# Minibinder substitutions against a Chitinophaga LytTR domain

The target was a LytTR family DNA-binding domain-containing protein from an unclassified Chitinophaga.

Target sequence: MNDILFVEAMENYAAIHVPDRKIITHLTLKMLQEHLPATSFVQPHKSYLVAIDKINSIEGNTLYVGAFQIPVSKYQKEETLQRILHNRFLKR

Starting minibinder: SKLEYFKEKRKKGLPLSLVEIGYNDTLEQQIGKNLGGISLAIFYIREIIKENGGLKNPDAREIILELIRIIEIYEKIIKDLIKKIANQ

Backbone model:
């Protein structure tokens, strides 16, 4: 669980992405959020939960996480940016 | 025991997952892994039933229902992968 890059919600399941593979689970994003540290993850889009420490960069409406491009909804963009800046510079 | 193993995972919020897919896995390898996950889930269901006097134990019933749901997910994924291969 420490090496989670991001979680992707599919129609009937979630895929937990770690560095070389994905783990297929029946858990929902909401259930996973309840068990993951809230200060460590951001939700840039209704279908994605992303480890803040694993975000390489943000460009336009896209988060770059390892080799993956994850969409940022326009409504979540400001909050997503604030969460990234807080984590990187304020550490609490 | 198999029941206690899954109860501990559930209590910690850990995923009930029997399939991990590598990013370089071929479509055929992905099918094979999902079939393996179904076989393993069926094995665990049988072991939990044996350990717990059939379906009398409500904790065992809940875990068995979760295993059935994960079987359905793997089956759906396999059907979609077969469709991809057929449409190549």
């Amino acid at each position: 669980m420490n090496d989670i890059l991001f979680v992707e919600a599919m129609e009937n399941y979630a895929a937990i992405h770690v560095p070389d593979r994905k783990i297929i689970t029946h858990l929902t994003l909401k259930m996973l959020q309840e068990h993951l540290p809230a200060t460590s993850f951001v939700q840039p889009h209704k279908s994605y939960l992303v480890a803040i420490d694993k975000i390489n960069s943000i460009e336009g409406n896209t988060l770059y996480v390892g080799a993956f491009q994850i969409p940022v909804s326009k409504y979540q963009k400001e909050e997503t940016l604030q969460r990234i800046l807080h984590n990187r510079f304020l550490k609490r | 025991s198999k029941l206690e193993y899954f109860k501990e995972k559930r209590k910690k919020g850990l995923p009930l997952s029997l399939v991990e897919i590598g990013y370089n896995d071929t479509l055929e390898q992905q099918i094979g892994k999902n079939l393996g996950g179904i076989s393993l889930a069926i094995f665990y269901i049988r072991e939990i039933i044996k350990e717990n006097g059939g379906l009398k134990n409500p904790d065992a019933r809940e875990i068995i229902l979760e295993l059935i749901r994960i079987i359905e997910i793997y089956e759906k994924i396999i059907k979609d992968l077969i469709k991809k291969i057929a449409n190549q």

All structures and outcomes here were computed, with nothing measured in the lab.

## L16S and I77Y

Together, L16S and I77Y were predicted to be neutral. Binder loop residue L16 had packed against target H26, which the smaller serine only grazed. On the third helix, Y77 kept the isoleucine's contact with target Y13 and also reached target I24. Loss and gain may have cancelled, and the starting sequence remained the working design.

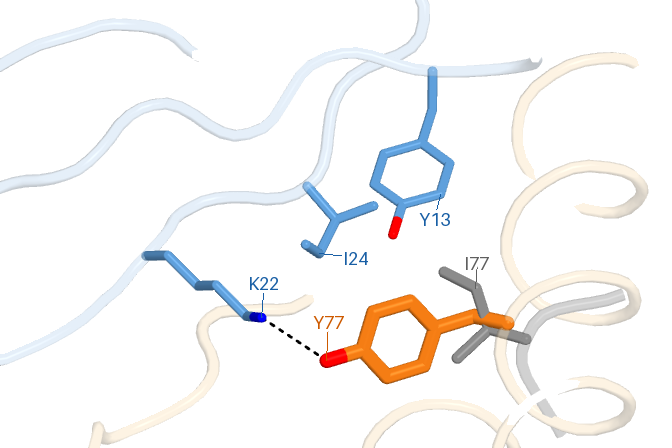
I77Y near target Y13, K22 and I24, with the old side chain gray, the new one orange and target residues blue. Dashes in these pictures mark polar contacts in a single prediction; the description keeps to bonds found in a majority of the models.

## I21H and Y23R

With I21H and Y23R, the modelled interface deteriorated, and the binder could no longer be placed reliably. Its strand residue I21 had paired backbones with target K22 and packed against it. Binder Y23, in the following loop, had packed against target H17, D20, R21 and F68, hydrogen-bonding to H17 and the backbones of V18, D20 and R21. Either substitution could have been responsible.

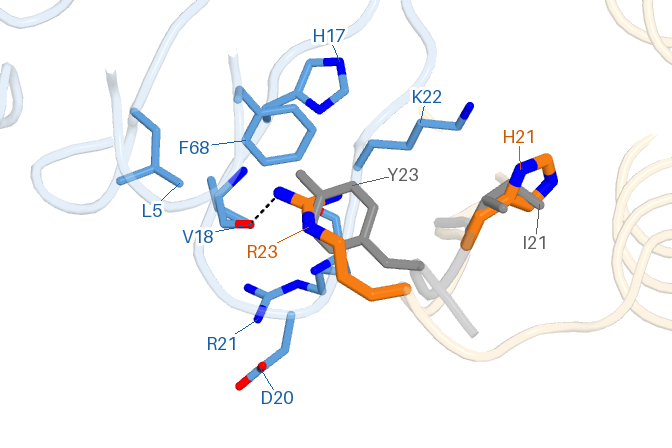
Y23R and I21H with target H17, D20, R21, K22 and F68.

## Y23L and I77V

Predicted affinity fell for Y23L with I77V, leaving no dependable binding pose. Leucine lacks the aromatic ring and hydroxyl that tyrosine offered around target H17 and F68, while valine shortened the side chain that had met target Y13. Their effects could not be separated.

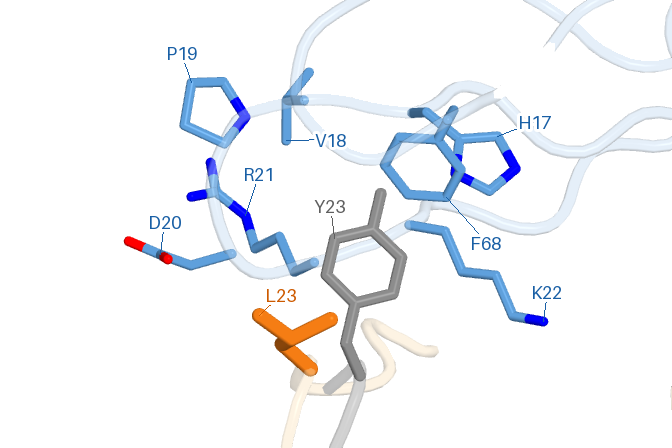
Y23L beside target H17, D20, R21 and F68.

## L14I

L14I was predicted to weaken binding, and the binder's placement became uncertain. This loop leucine had only brushed target L27, so its contacts did not explain the result.

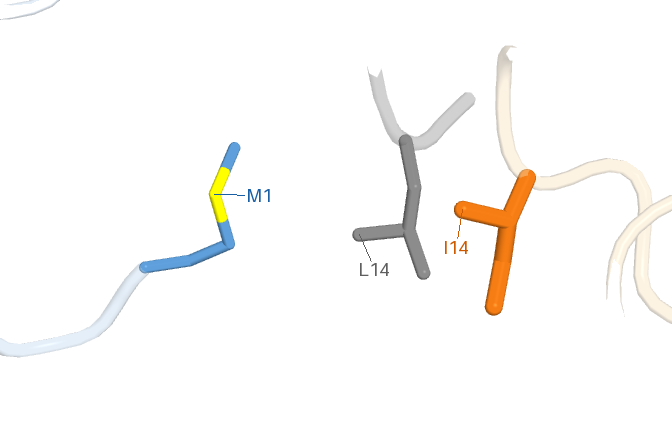
L14I near target M1, overlaid on the earlier design's pose.

## V19E

Computed binding went down with V19E, which yielded no reliable complex. Binder V19 had formed a backbone hydrogen bond with target I24. Branched valine favors strands, so a flexible, charged glutamate may have supported that pairing less well.

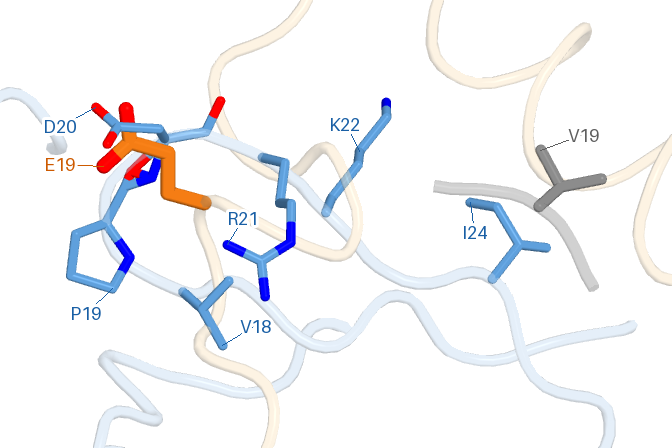
V19E near target K22 and I24, overlaid on the earlier design's pose.

## K11R and G22N

The combination of K11R and G22N was predicted to be deleterious and gave no trustworthy pose. K11, on the binder's first helix, had grazed target H35, and strand residue G22 had lightly touched target D20 and R21. Such faint contacts offered no clear cause.

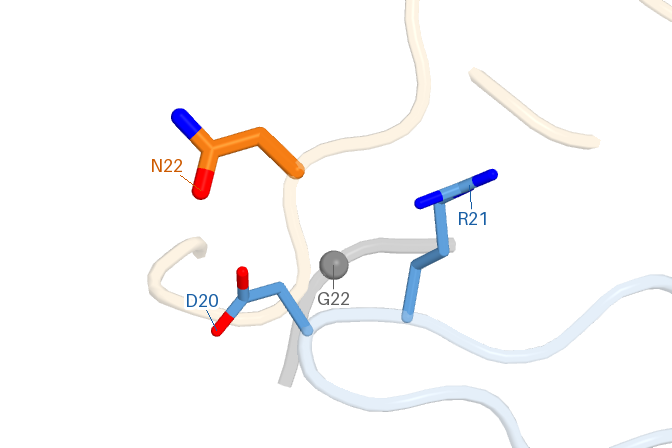
G22N near target D20 and R21, overlaid on the earlier design's pose.

## Y23A

Y23A alone lowered predicted affinity and left the docking uncertain. Alanine removed the ring and hydroxyl from the binder residue nestled among target H17, D20, R21 and F68. This suggested that the tyrosine side chain was an anchor, and that the backbone there was not enough.

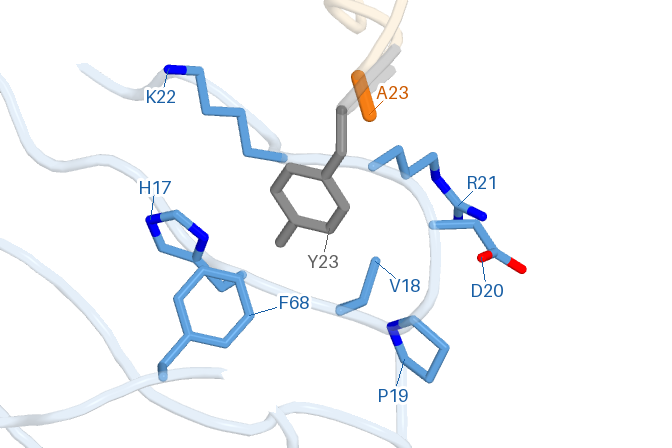
Y23A with target H17, D20, R21 and F68.

## I21V and L27D

The modelled interface deteriorated under I21V and L27D, with no convincing pose. Valine trimmed the side chain that had rested on target K22. Binder L27, on the second helix, had made no consistent target contact, though a charge there might have disturbed the binder's own fold.

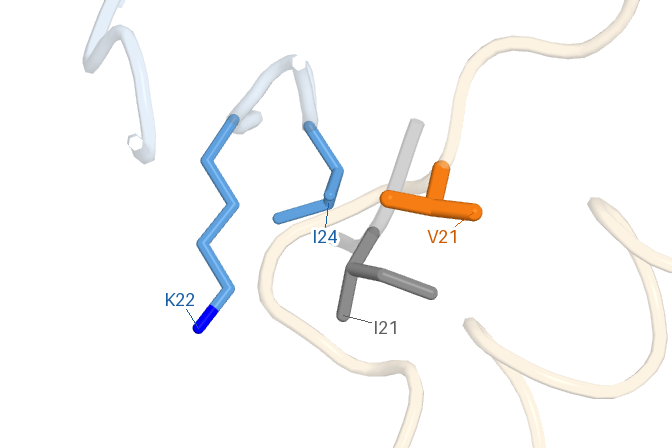
I21V beside target K22 and I24.

## K76I

K76I left computed binding essentially unchanged. On the third helix, isoleucine packed against target N12, which lysine had only skimmed. Binder L16 gained a hydrogen bond to target T25, and binder L18 gained backbone pairing and packing with target I24, while binder S17 and Y74 lost their contacts with I24. This reshuffling was not carried forward.

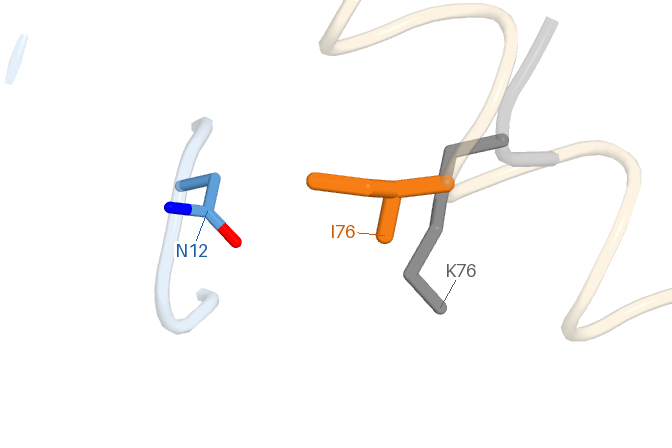
K76I next to target N12.

## Y74V

Predicted affinity rose sharply with Y74V, which became the working design. The tyrosine, on the binder's third helix, had packed against target I24, whereas valine made no lasting target contact. The contacts alone did not explain the gain, although removing a bulky ring may have let the surrounding interface settle.

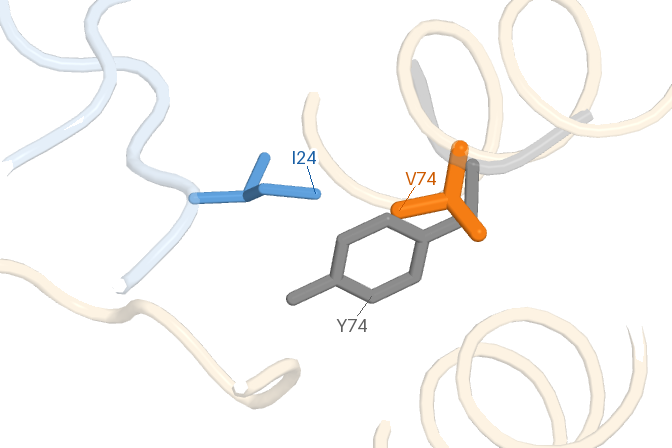
Y74V and target I24.

## S17L and I21V

S17L with I21V was predicted to weaken binding relative to the new working design. Binder S17 had hydrogen-bonded to the backbone of target I24, but leucine only brushed I24 and H26. Binder V21 kept its backbone bond to target K22 but lost the packing. Binder L18 gained contact with target I23, and V19 stopped packing on target I24. The losses plausibly outweighed the gain, but neither substitution was isolated.

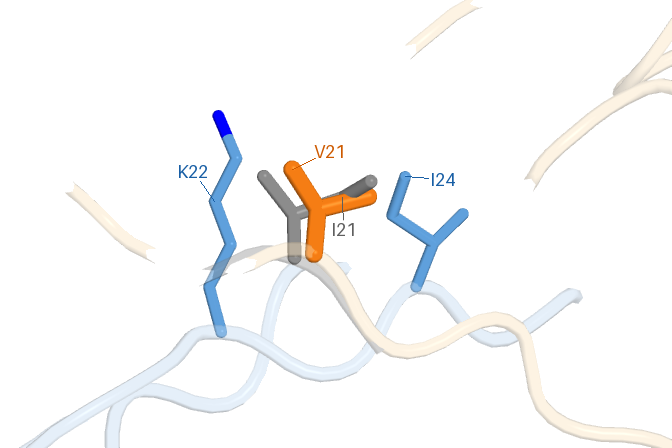
I21V with target K22 and I24.

## G22P

The modelled interface improved with G22P, and the working design adopted it. Like glycine, proline only grazed target D20 and R21, but neighboring binder Y23 now also packed against target P19. Proline restricts the backbone and may have held the tyrosine in a favorable position, something asparagine, tried earlier in a pair, would not enforce.

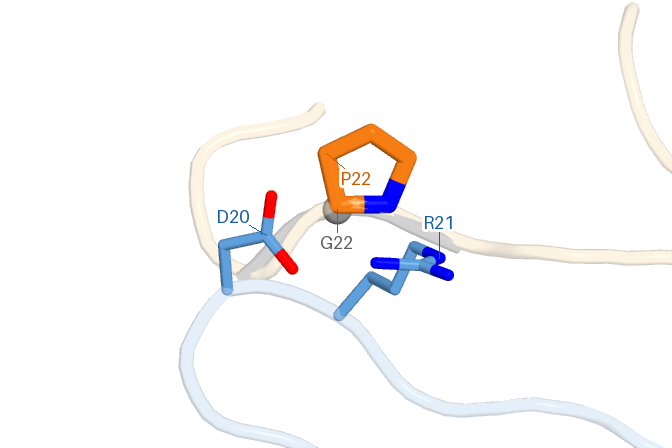
G22P beside target D20 and R21.

## L14I and Y23W

Computed binding dropped steeply for L14I plus Y23W, and no reliable pose remained. Binder L14 had by then been packing against target M1. Tryptophan is larger than tyrosine and lacks its hydroxyl, so it may have fitted poorly by target H17 and F68. However, L14I had already been unfavorable alone, so tryptophan's share was unclear.

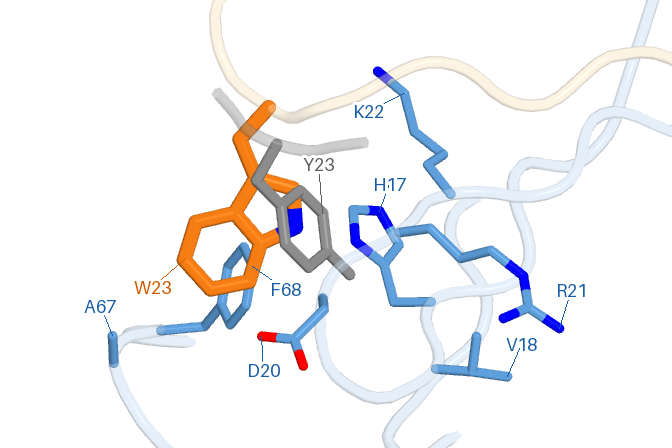
Y23W among target H17, D20, R21 and F68.

## G37A

G37A was predicted to be neutral and was not kept. Neither residue at this second-helix position steadily touched the target. Elsewhere, binder P15 moved from target I16 to T25, binder L18 and Y23 gained packing on target I23 and K22 respectively, and binder V19 lost packing on target I24.

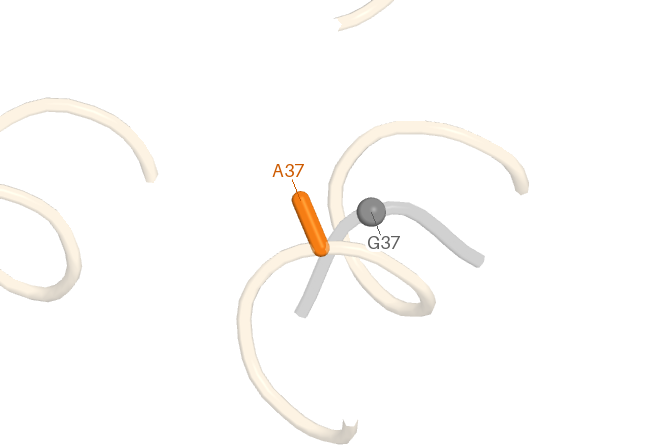
G37A, with no target residue close enough to draw.

## L18A and N34Y

Together, L18A and N34Y were predicted to strengthen binding, and both entered the working design. Neither original residue had made steady target contact. A18, in the binder's loop, now brushed target I23 and I24, while Y34, on the second helix, packed against target I24. Covering that hydrophobic side chain with a ring may have helped, though neither substitution was tested alone. The shifts at binder P15, V19 and Y23 matched those seen with G37A, so they probably did not explain the gain.

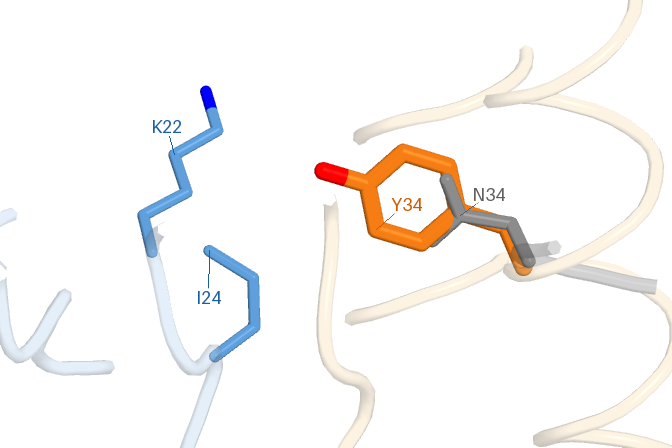
N34Y near target K22 and I24.

## L16K and I21L

With L16K and I21L, predicted affinity fell sharply and the binder had no well-defined placement. Lysine put a charge where leucine had packed on target H26. At binder position 21, leucine lacked isoleucine's strand-favoring branch near the backbone, which may have loosened the pairing with target K22.

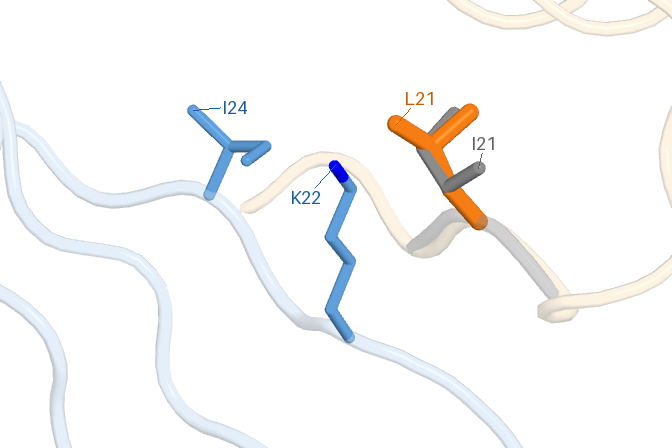
I21L alongside target K22 and I24.

## S17E

S17E made no appreciable difference to computed binding and was set aside. By this stage, binder S17 only skimmed target I24 and H26. Glutamate did the same, so there was apparently little to lose.

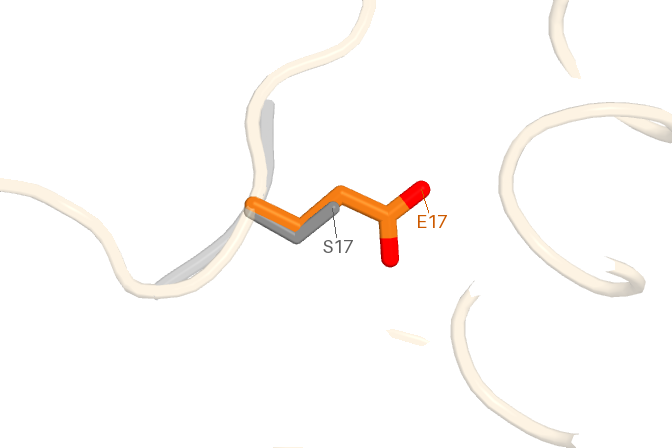
S17E, with no target residue near enough to show.

## I77T

I77T was predicted to be deleterious. Binder I77 had packed against target Y13, which the smaller, polar threonine hardly reached. That ring seemed to need a sizeable nonpolar partner, consistent with tyrosine keeping the contact earlier.

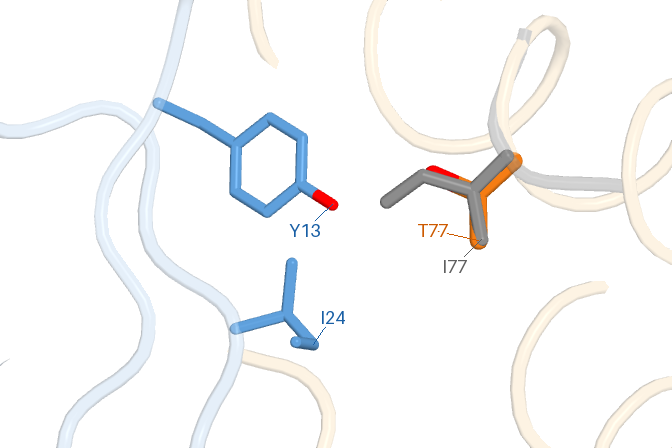
I77T near target Y13 and I24.

## E75K

The modelled interface held steady with E75K, and the working design was unchanged. Neither side chain at this third-helix position consistently met the target, which probably explained why reversing the charge mattered little.

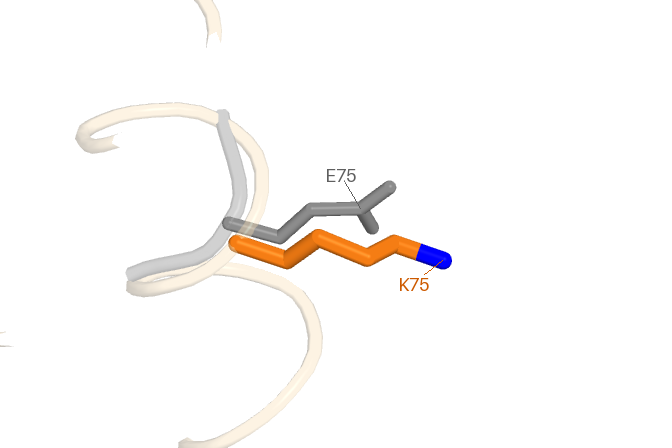
E75K, with no target residue within drawing range.

## The final design and what the target favors

The best design carried L18A, G22P, N34Y and Y74V. Its interface was modelled with confidence, and its predicted binding was far better than at the start.

Final sequence: SKLEYFKEKRKKGLPLSAVEIPYNDTLEQQIGKYLGGISLAIFYIREIIKENGGLKNPDAREIILELIRIIEIVEKIIKDLIKKIANQ

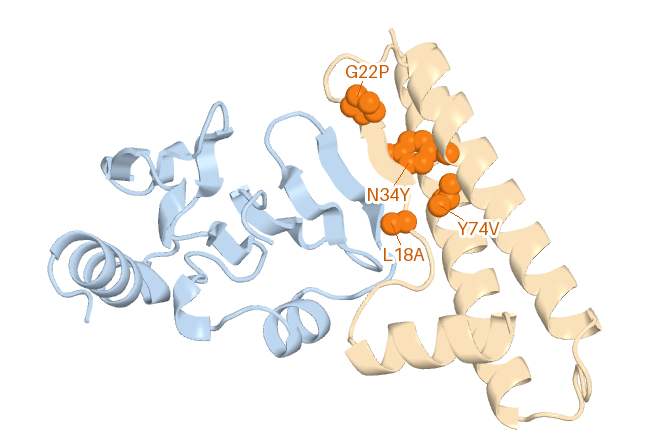
The final complex, with the target pale blue, the binder pale orange and side chains that differ from the start as orange spheres.

The predictions favored a binder strand paired with the target's backbone at K22 and I24, using branched, nonpolar V19 and I21. Between them, binder E20 formed a salt bridge with target R21. They also favored a rigid proline at binder position 22, followed by a tyrosine that packed and hydrogen-bonded around target H17, D20, R21 and F68.

Nonpolar side chains carried much of the rest: binder P15 on target T25 and L27, binder L16, I70 and I73 on target H26, and binder I73 and I77 on target Y13. Though never substituted, binder E66 and R69 ended up hydrogen-bonding to target H26, and R69 also to target N12. Near target I24, the preferred arrangement had a small residue at binder position 74 and, as a pair, alanine at 18 and tyrosine at 34.

The predictions argued against shrinking binder Y23, charging position 19, placing isoleucine at 14 or using a small polar residue at 77. Every variant that replaced binder Y23 or I21 also fared worse, although I21 was only ever changed alongside another residue.